# A nanobody against ribonuclease VapC

Target, ribonuclease VapC from Nitrospirales: MNRPFLIDSDVLIDYLKGFDLACDLMETHIDRIGLSVITIAEIRAGIKGREEEQAFEQFLSAIPHYDVTRTIAEMGGDWVRQFGRSHGVEIPDALIAATAATHNLELKTLNTKHYPMIKDLAQAYQKS

Starting nanobody (VHH): EVQLVESGGGLVQAGGSLRLSCVASGITVRRSILAWYRQPPGNERDWVATIFPLIKAYADSVKGRFTVSRDNAKNTLYLQMNSLEPEDTATYYCWDKRRDIWGQGTLVTVSS

A model of the two together, with the target as the first chain:
């Protein structure tokens, strides 16, 4: 069984807007997709209308979510201490990375510079 | 050129059923994000349902009564409407979310 995916906000937003490469990723790997609760909060903060709200609620009901546990919180906090000054790592991204590490998930993001703690992280796809 | 053409509207009694079609050209419906909207007489357009590659989403007012689907072989989006009520009377439109393209609409009238 391949590692499950943890989908970051930027990829999920592209999917919800119908961007082909995000749709290809999500469709090809439907059984491997999950979200951090941090990503849920980020998406909810940006919802602008009823269609988006209902679509996101339906999406959430179809895939696993990963909570921030004490272990994840401690790991994320340690990474902010390690990388905060050097790489500008903030708590939300550190918690997402800690979620991926704790559950052995493959993070899917376009914003790889926010995740120095993840070695050899490649962009999920290139936007032209 | 992308085009969306709705059909299947008509007059139906309350409690009845109707299936609307939206035939697409210039895109494939298989992976498209397509929606149904409706405009009741004298009112603004209201969202009804959206189909994504992986999920379907519905407005609260139609959940359990309406089903959106697609037929990839016919390149067609469908809206199955059951348990129709007079408040469902509207012109129904198909919409391509990515390209912001609308069909011409098809009128549904639900009588008491």
């Amino acid at each position: 069984m391949n590692r499950p995916f943890l989908i970051d906000s930027d990829v999920l937003i592209d999917y919800l807007k119908g961007f082909d490469l995000a749709c290809d990723l999500m469709e090809t790997h439907i059984d491997r997709i999950g979200l951090s609760v941090i990503t849920i909060a980020e998406i909810r903060a940006g919802i602008k209308g009823r269609e988006e709200e209902q679509a996101f609620e339906q999406f959430l009901s179809a895939i696993p979510h990963y909570d921030v546990t004490r272990t994840i919180a401690e790991m994320g906090g340690d990474w902010v201490r390690q990388f905060g000054r050097s790489h500008g790592v903030e708590i939300p991204d550190a918690l997402i990375a800690a979620t991926a590490a704790t559950h052995n998930l493959e993070l899917k993001t376009l914003n790889t510079k926010h995740y120095p703690m993840i070695k050899d992280l490649a962009q999920a796809y290139q936007k032209s | 050129e992308v085009q969306l053409v709705e059909s299947g509207g008509g007059l139906v009694q309350a409690g009845g059923s109707l299936r609307l079609s939206c035939v697409a050209s210039g895109i494939t419906v298989r992976r498209s994000i397509l929606a149904w909207y409706r405009q009741p007489p004298g009112n603004e357009r209201d969202w009804v349902a959206t189909i994504f590659p992986l999920i379907k989403a519905y407005a609260d007012s139609v959940k359990g009564r309406f089903t959106v689907s697609r037929d990839n072989a016919k390149n067609t989006l469908y809206l199955q409407m059951n348990s129709l009520e007079p408040e469902d009377t509207a012109t129904y439109y198909c919409w391509d979310k990515r390209r912001d393209i609308w069909g011409q609409g098809t009128l549904v009238t639900v009588s008491s």

Residues are numbered sequentially along each chain, without an antibody numbering scheme. All structures and changes in binding described here came from a computational model that assessed predicted interfaces, and none was measured.

The site lay mainly on two helical stretches of the target. One offered hydrophobic Y15, L16, C23 and M26 beside acidic D20, D24 and E27, with G18 and I30 in adjoining loops. The other included R50, E51, Q54, A55, Q58 and F59.

In the starting nanobody, CDR2 residues F52 to I55 covered the target's hydrophobic surface. R30 and R31 of CDR1 and K97 and R98 of CDR3 formed salt bridges with its acidic residues, while framework W47 lay against target R50, E51 and Q54. Each candidate carried replacements in the nanobody and was compared with the current lead, initially this starting design.

## F52→A

Replacing F52 in CDR2 with alanine gave a candidate that ranked far worse. The phenyl ring had rested on target Y15, L16 and A55, and without it the model found no reliable pose. A methyl group was probably too small to span that surface.

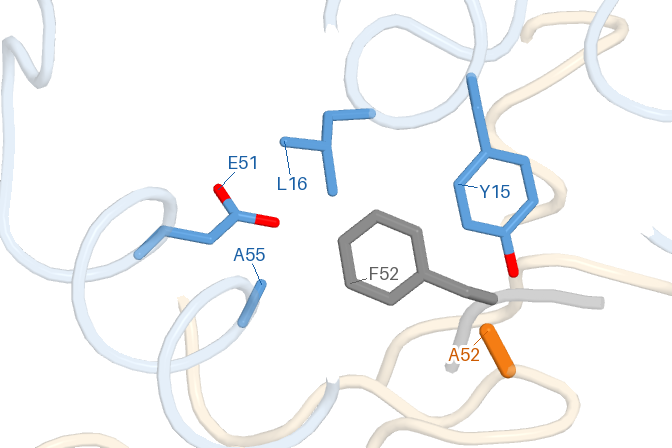
F52→A near target Y15, L16, E51 and A55, with the old side chain gray, the new one orange and target residues blue. Only one of the repeated predictions is pictured each time, with dashes for its possible hydrogen bonds; some don't hold up in repeat predictions, and the text doesn't count them.

## R31→Y

With R31→Y in CDR1, predicted affinity was much lower. The arginine had formed salt bridges with target D24 and E27, which a neutral ring could not reproduce. No dependable pose emerged to show where the tyrosine would sit.

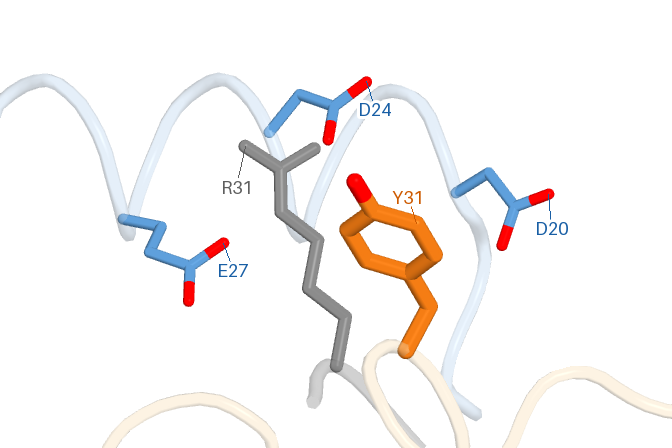
R31→Y beside target D20, D24 and E27.

## P53→M

The CDR2 replacement P53→M was predicted to bind worse. Methionine kept the proline's contacts with target Y15 and C23 and also reached E27. Elsewhere some contacts formed, but nanobody F52 left target A55, D60 lost its hydrogen bond to target Q54, and R98 its salt bridge to target D20. The longer, more flexible residue may have shifted how the nanobody sat.

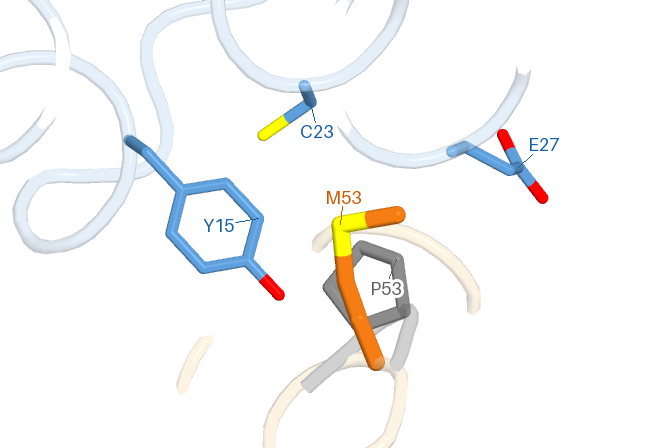
P53→M with target Y15, C23 and E27.

## F52→Y

The modelled interface improved with F52→Y. The ring still lay on target L16 and A55, and although contact with Y15 lapsed, the tyrosine formed a hydrogen bond to target E51. Its hydroxyl apparently suited a place where hydrophobic surface met a carboxylate. This candidate became the current lead.

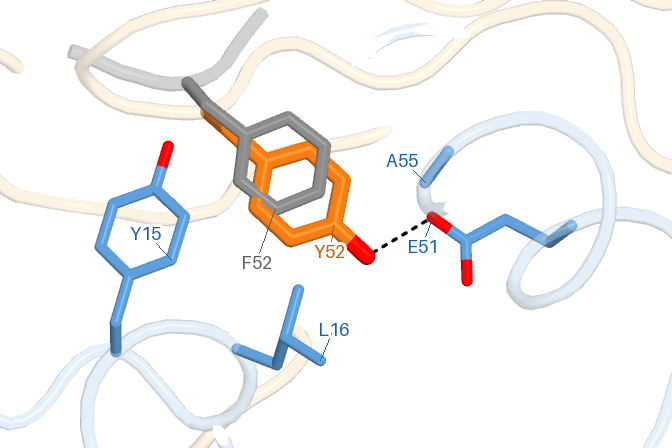
F52→Y among target Y15, L16, E51 and A55.

## I33→R and Y52→D

Combining I33→R in CDR1 with Y52→D produced a candidate that ranked far worse, and its pose was uncertain. Nanobody I33 had lain against target G18, where arginine may have been too bulky. Aspartate removed the ring from target L16 and A55 and would have brought negative charge near E51. Either replacement could have been responsible.

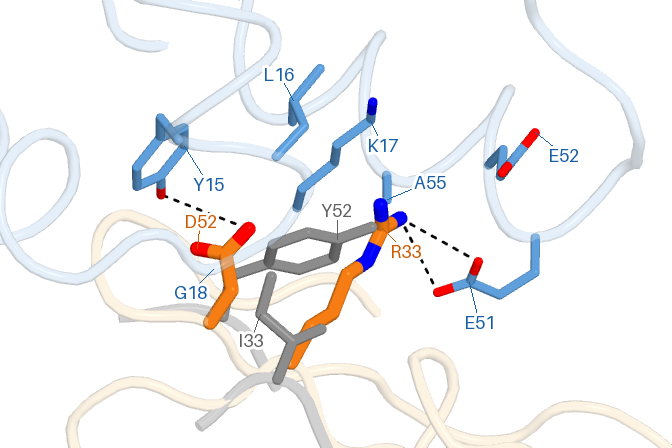
I33→R and Y52→D near target L16, G18, E51 and A55.

## R98→G

R98→G in CDR3 left the ranking essentially unchanged. In the current lead the arginine rested on target F19, whereas glycine only grazed K17 and G18. Among other shifts, neighboring nanobody R99 gained a salt bridge to target D20. The side chain at 98 seemed dispensable, but the replacement was not adopted.

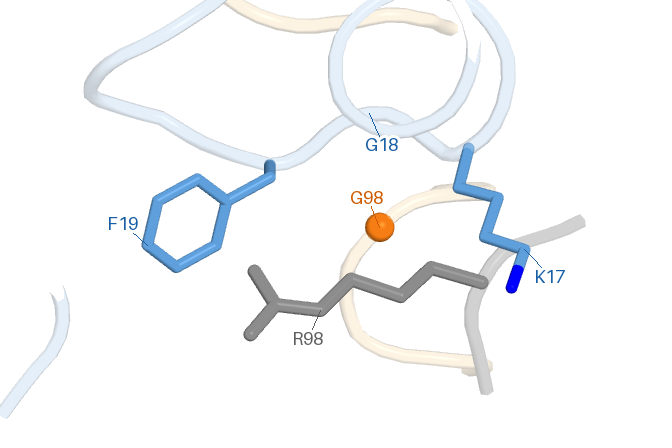
R98→G beside target K17, G18 and F19.

## Y52→R

Predicted affinity fell sharply with Y52→R, and the model could not place the nanobody with confidence. Arginine might in principle have paired with target E51, but it was probably a poor substitute for an aromatic ring over L16 and A55.

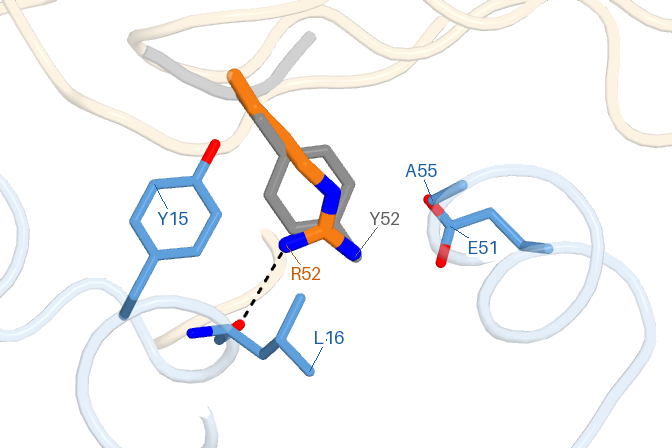
Y52→R near target Y15, L16, E51 and A55.

## Y52→L

The Y52→L candidate was predicted to bind far worse and had no reliable pose. Leucine preserved hydrophobic character but lacked both the flat ring that covered target L16 and A55 and the hydroxyl for E51. Hydrophobicity alone appeared insufficient here.

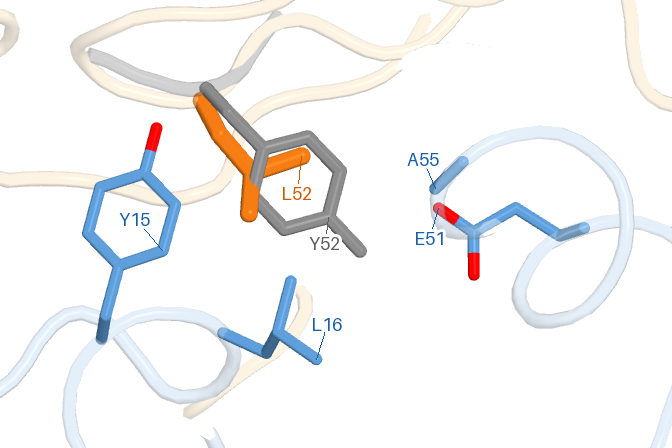
Y52→L with target Y15, L16, E51 and A55.

## S32→K

S32→K in CDR1 ranked better. Serine had made no consistent contact with the target, and lysine only brushed target D20. Positive charge near an acidic patch may have helped, though so faint a contact did not fully explain the gain. K32 joined Y52 in the current lead.

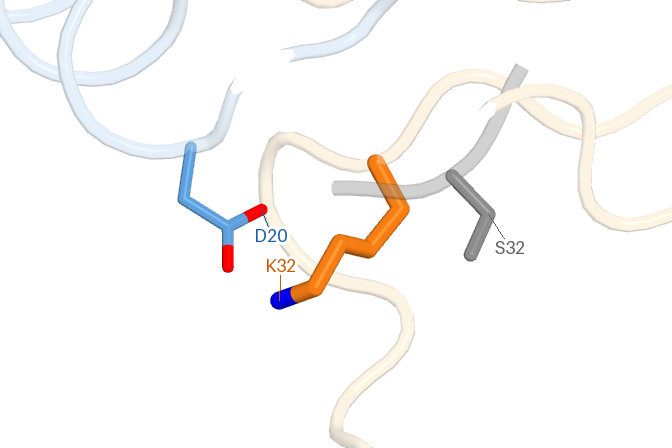
S32→K beside target D20.

## R31→H and R99→P

When R31→H was paired with R99→P in CDR3, the modelled interface deteriorated greatly, leaving no trustworthy pose. Nanobody R31 had formed salt bridges with target D24 and E27, and R99 with target D20. Mostly neutral histidine and backbone-constraining proline were unlikely to replace these, but their separate effects were unknown.

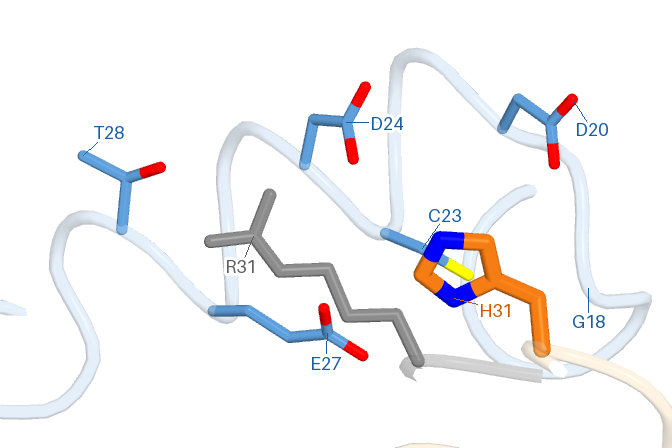
R31→H near target D20, D24 and E27.

## T50→Y and L54→R

The CDR2 pair T50→Y and L54→R ranked far worse, with no settled pose. Nanobody T50 had hydrogen-bonded to target E51. L54 had lain against target Y15, M26, E27 and I30, with a backbone hydrogen bond to Y15. Tyrosine may have crowded the first position, or arginine may have put charge into the largely hydrophobic second.

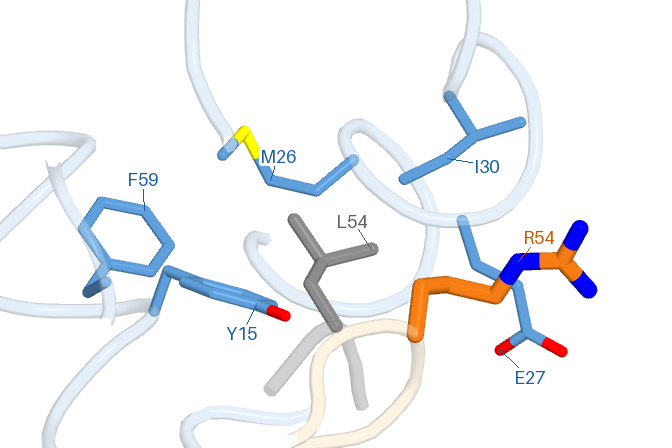
L54→R among target Y15, M26, E27, I30 and F59.

## R31→W and K56→L

Predicted affinity was far lower for R31→W together with K56→L in CDR2. The model offered no reliable pose. Tryptophan could not supply the arginine's salt bridges to target D24 and E27, while nanobody K56 had only skimmed target Q58. That made position 31 the likelier cause, without establishing it.

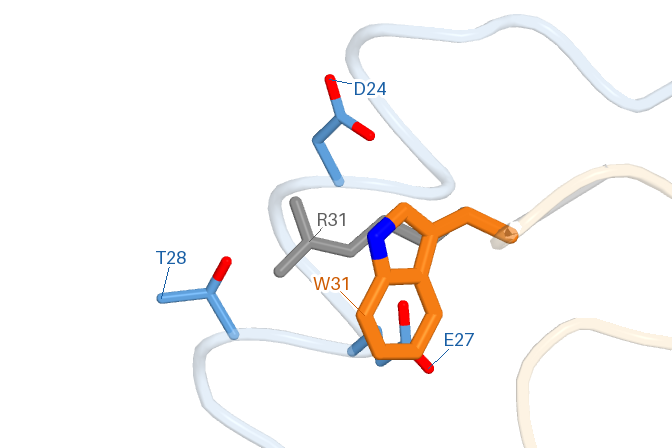
R31→W, laid onto the earlier design's pose, with target D24, E27 and T28.

## R31→Y in the K32, Y52 background

Introduced into the current lead, R31→Y ranked far worse, as it had in the starting design. This time a pose was available. Tyrosine lay against target E27, but the salt bridges to D24 and E27 were gone, and nanobody W47 lost contact with target R50. Ring packing seemed poor compensation for polar bonding to this acidic patch.

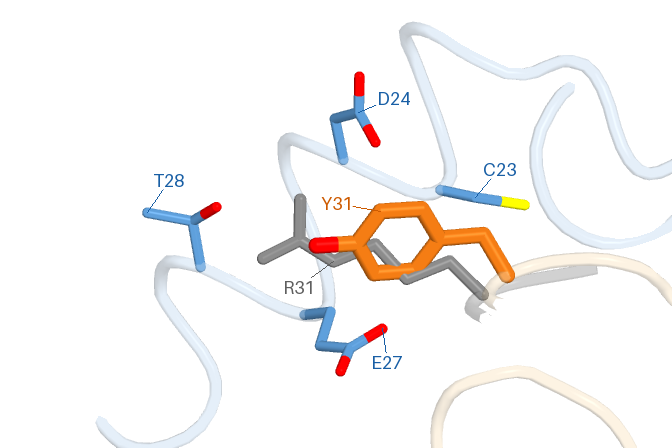
R31→Y beside target C23, D24, E27 and T28.

## R31→S and R98→G

The candidate with R31→S and R98→G was predicted to bind better. Serine gave up the salt bridges but hydrogen-bonded to target D24 and stayed against E27. Glycine traded the arginine's packing on target G18 and F19 for light contact with K17 and G18. Nanobody K32 settled against target D20, while L54 lost its backbone hydrogen bond to target Y15 and its contact with E27.

Position 31 thus did not require a positive charge in this setting, and a small hydrogen-bonding residue could apparently serve. R98→G had been neutral in an earlier background, but serine was never tested alone, so the gain belonged to the pair. Both were carried into the current lead.

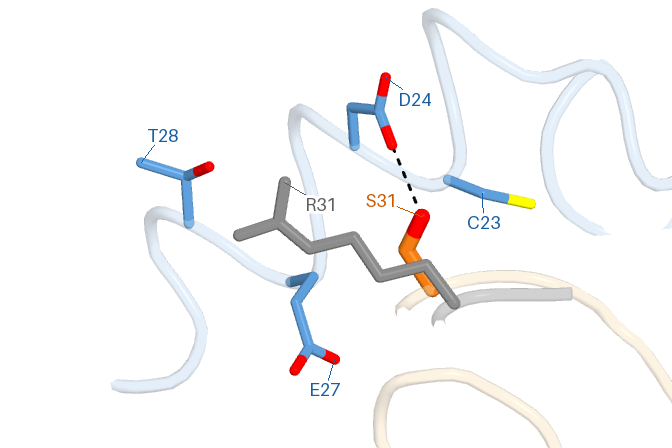
R31→S with target C23, D24, E27 and T28.

## P53→R

With P53→R the modelled interface deteriorated severely, and no pose could be trusted. Proline had fitted against target Y15, C23 and E27. Like methionine, arginine was longer and more flexible, and any attraction to E27 presumably failed to offset the disturbed fit.

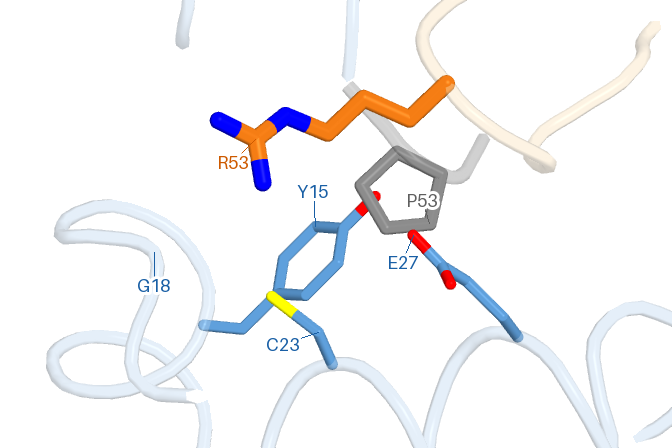
P53→R near target Y15, G18, C23 and E27.

## I33→A

Predicted affinity was higher with I33→A. Isoleucine had pressed against target L16, G18 and C23, whereas alanine only grazed G18. However, nanobody Y52 gained a hydrogen bond to the backbone of target L16, and P53 gained a backbone hydrogen bond to target Y15 and contact with M26. Removing bulk from CDR1 probably let CDR2 seat more closely. A33 was retained in the current lead.

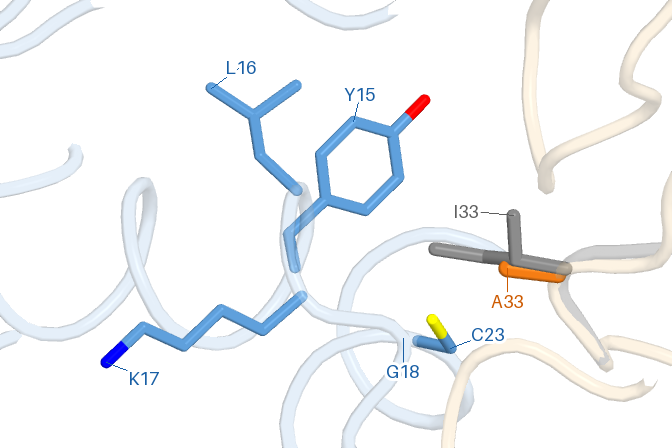
I33→A among target Y15, L16, K17, G18 and C23.

## S31→N and G98→K

S31→N combined with G98→K ranked worse. Asparagine kept the hydrogen bond to target D24 and added a backbone hydrogen bond to E27, and lysine lay against target G18 and F19. Nanobody P53, though, lost contact with target M26. The larger side chains may have eased CDR2 away, but the contacts did not clearly explain the decline or single out either replacement.

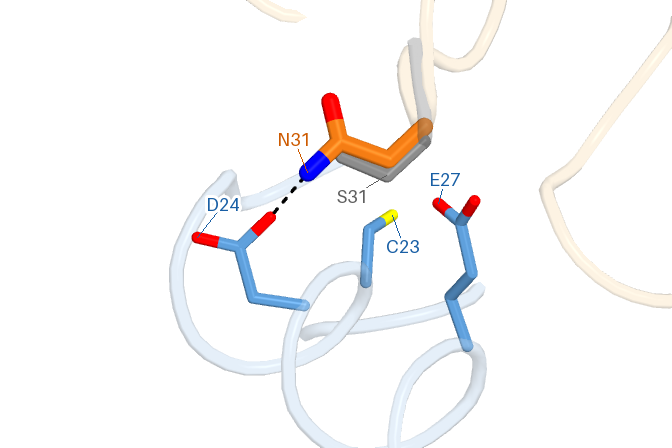
S31→N beside target C23, D24 and E27.

## Y52→M

The Y52→M candidate was predicted to bind worse. Methionine still covered target Y15 and L16, but lost A55 and the hydrogen bonds to E51 and the L16 backbone. CDR1 contacts also shifted: nanobody S31 left target D24 and E27, and K32 moved from target D20 to C23 and a salt bridge with E27. The flexible chain seemed to reproduce only part of the ring's packing.

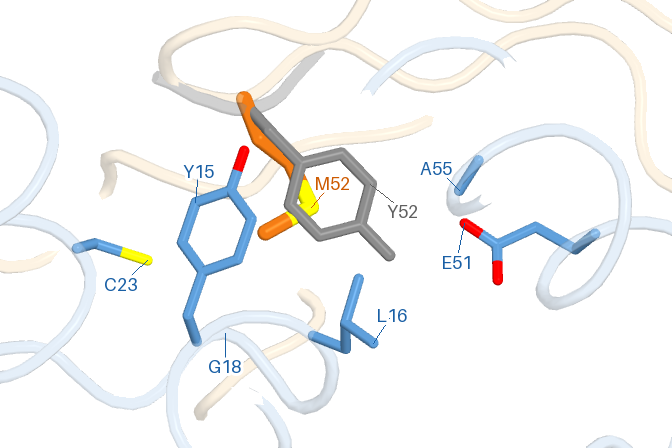
Y52→M with target Y15, L16, E51 and A55.

## P53→L and A57→G

The CDR2 replacements P53→L and A57→G together ranked far worse and yielded no dependable pose. Proline had fitted against target Y15, C23, M26 and E27, and alanine against target Q54 and A55. Both replacements would loosen the backbone, and glycine also removed a packing methyl group. The result agreed with the other trials at 53, although glycine may have contributed.

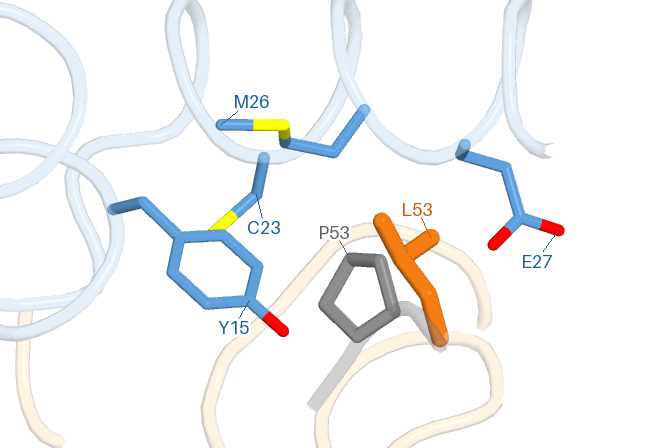
P53→L, laid onto the earlier design's pose, with target Y15, C23, M26 and E27.

## The resulting design

The best design carried R31→S, S32→K, I33→A, F52→Y and R98→G. It ranked far better than the starting nanobody, and its interface was predicted with confidence.

Final nanobody: EVQLVESGGGLVQAGGSLRLSCVASGITVRSKALAWYRQPPGNERDWVATIYPLIKAYADSVKGRFTVSRDNAKNTLYLQMNSLEPEDTATYYCWDKGRDIWGQGTLVTVSS

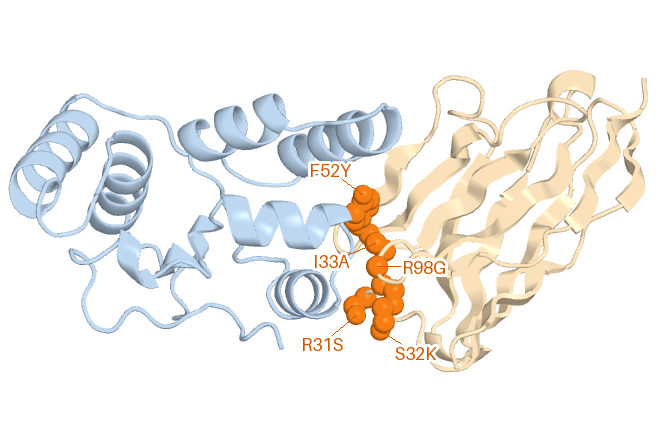
The whole final complex, with the target pale blue, the nanobody pale orange and side chains that differ from the start as orange spheres.

## What the target wants from a binder

The predictions favored an interface centered on CDR2. Nanobody position 52 called for an aromatic ring over target Y15, L16 and A55, preferably tyrosine, which also hydrogen-bonded to E51 and the L16 backbone. Compact, rigid proline was favored at 53, against target Y15, C23, M26 and E27. Beside them, nanobody L54 covered target M26, I30 and F59, and I55 and A57 lay along the helix bearing target A55.

Around this core, the predictions favored polar partners for the target's acids: nanobody S31 for D24, K32 and R99 near D20, and T50 and K97 for E51. Framework W47, D60 and K63 met target R50 and Q54, though these positions were never varied. Near target G18, alanine was preferred at nanobody position 33, and 98 needed no side chain.

The predictions argued against nonaromatic residues at 52, longer side chains at 53, aromatic rings at 31 and bulk at 33. Extra contacts at the rim did not reliably raise predicted affinity, and the favored arrangement appeared to be one that left CDR2 room to sit closely on the target.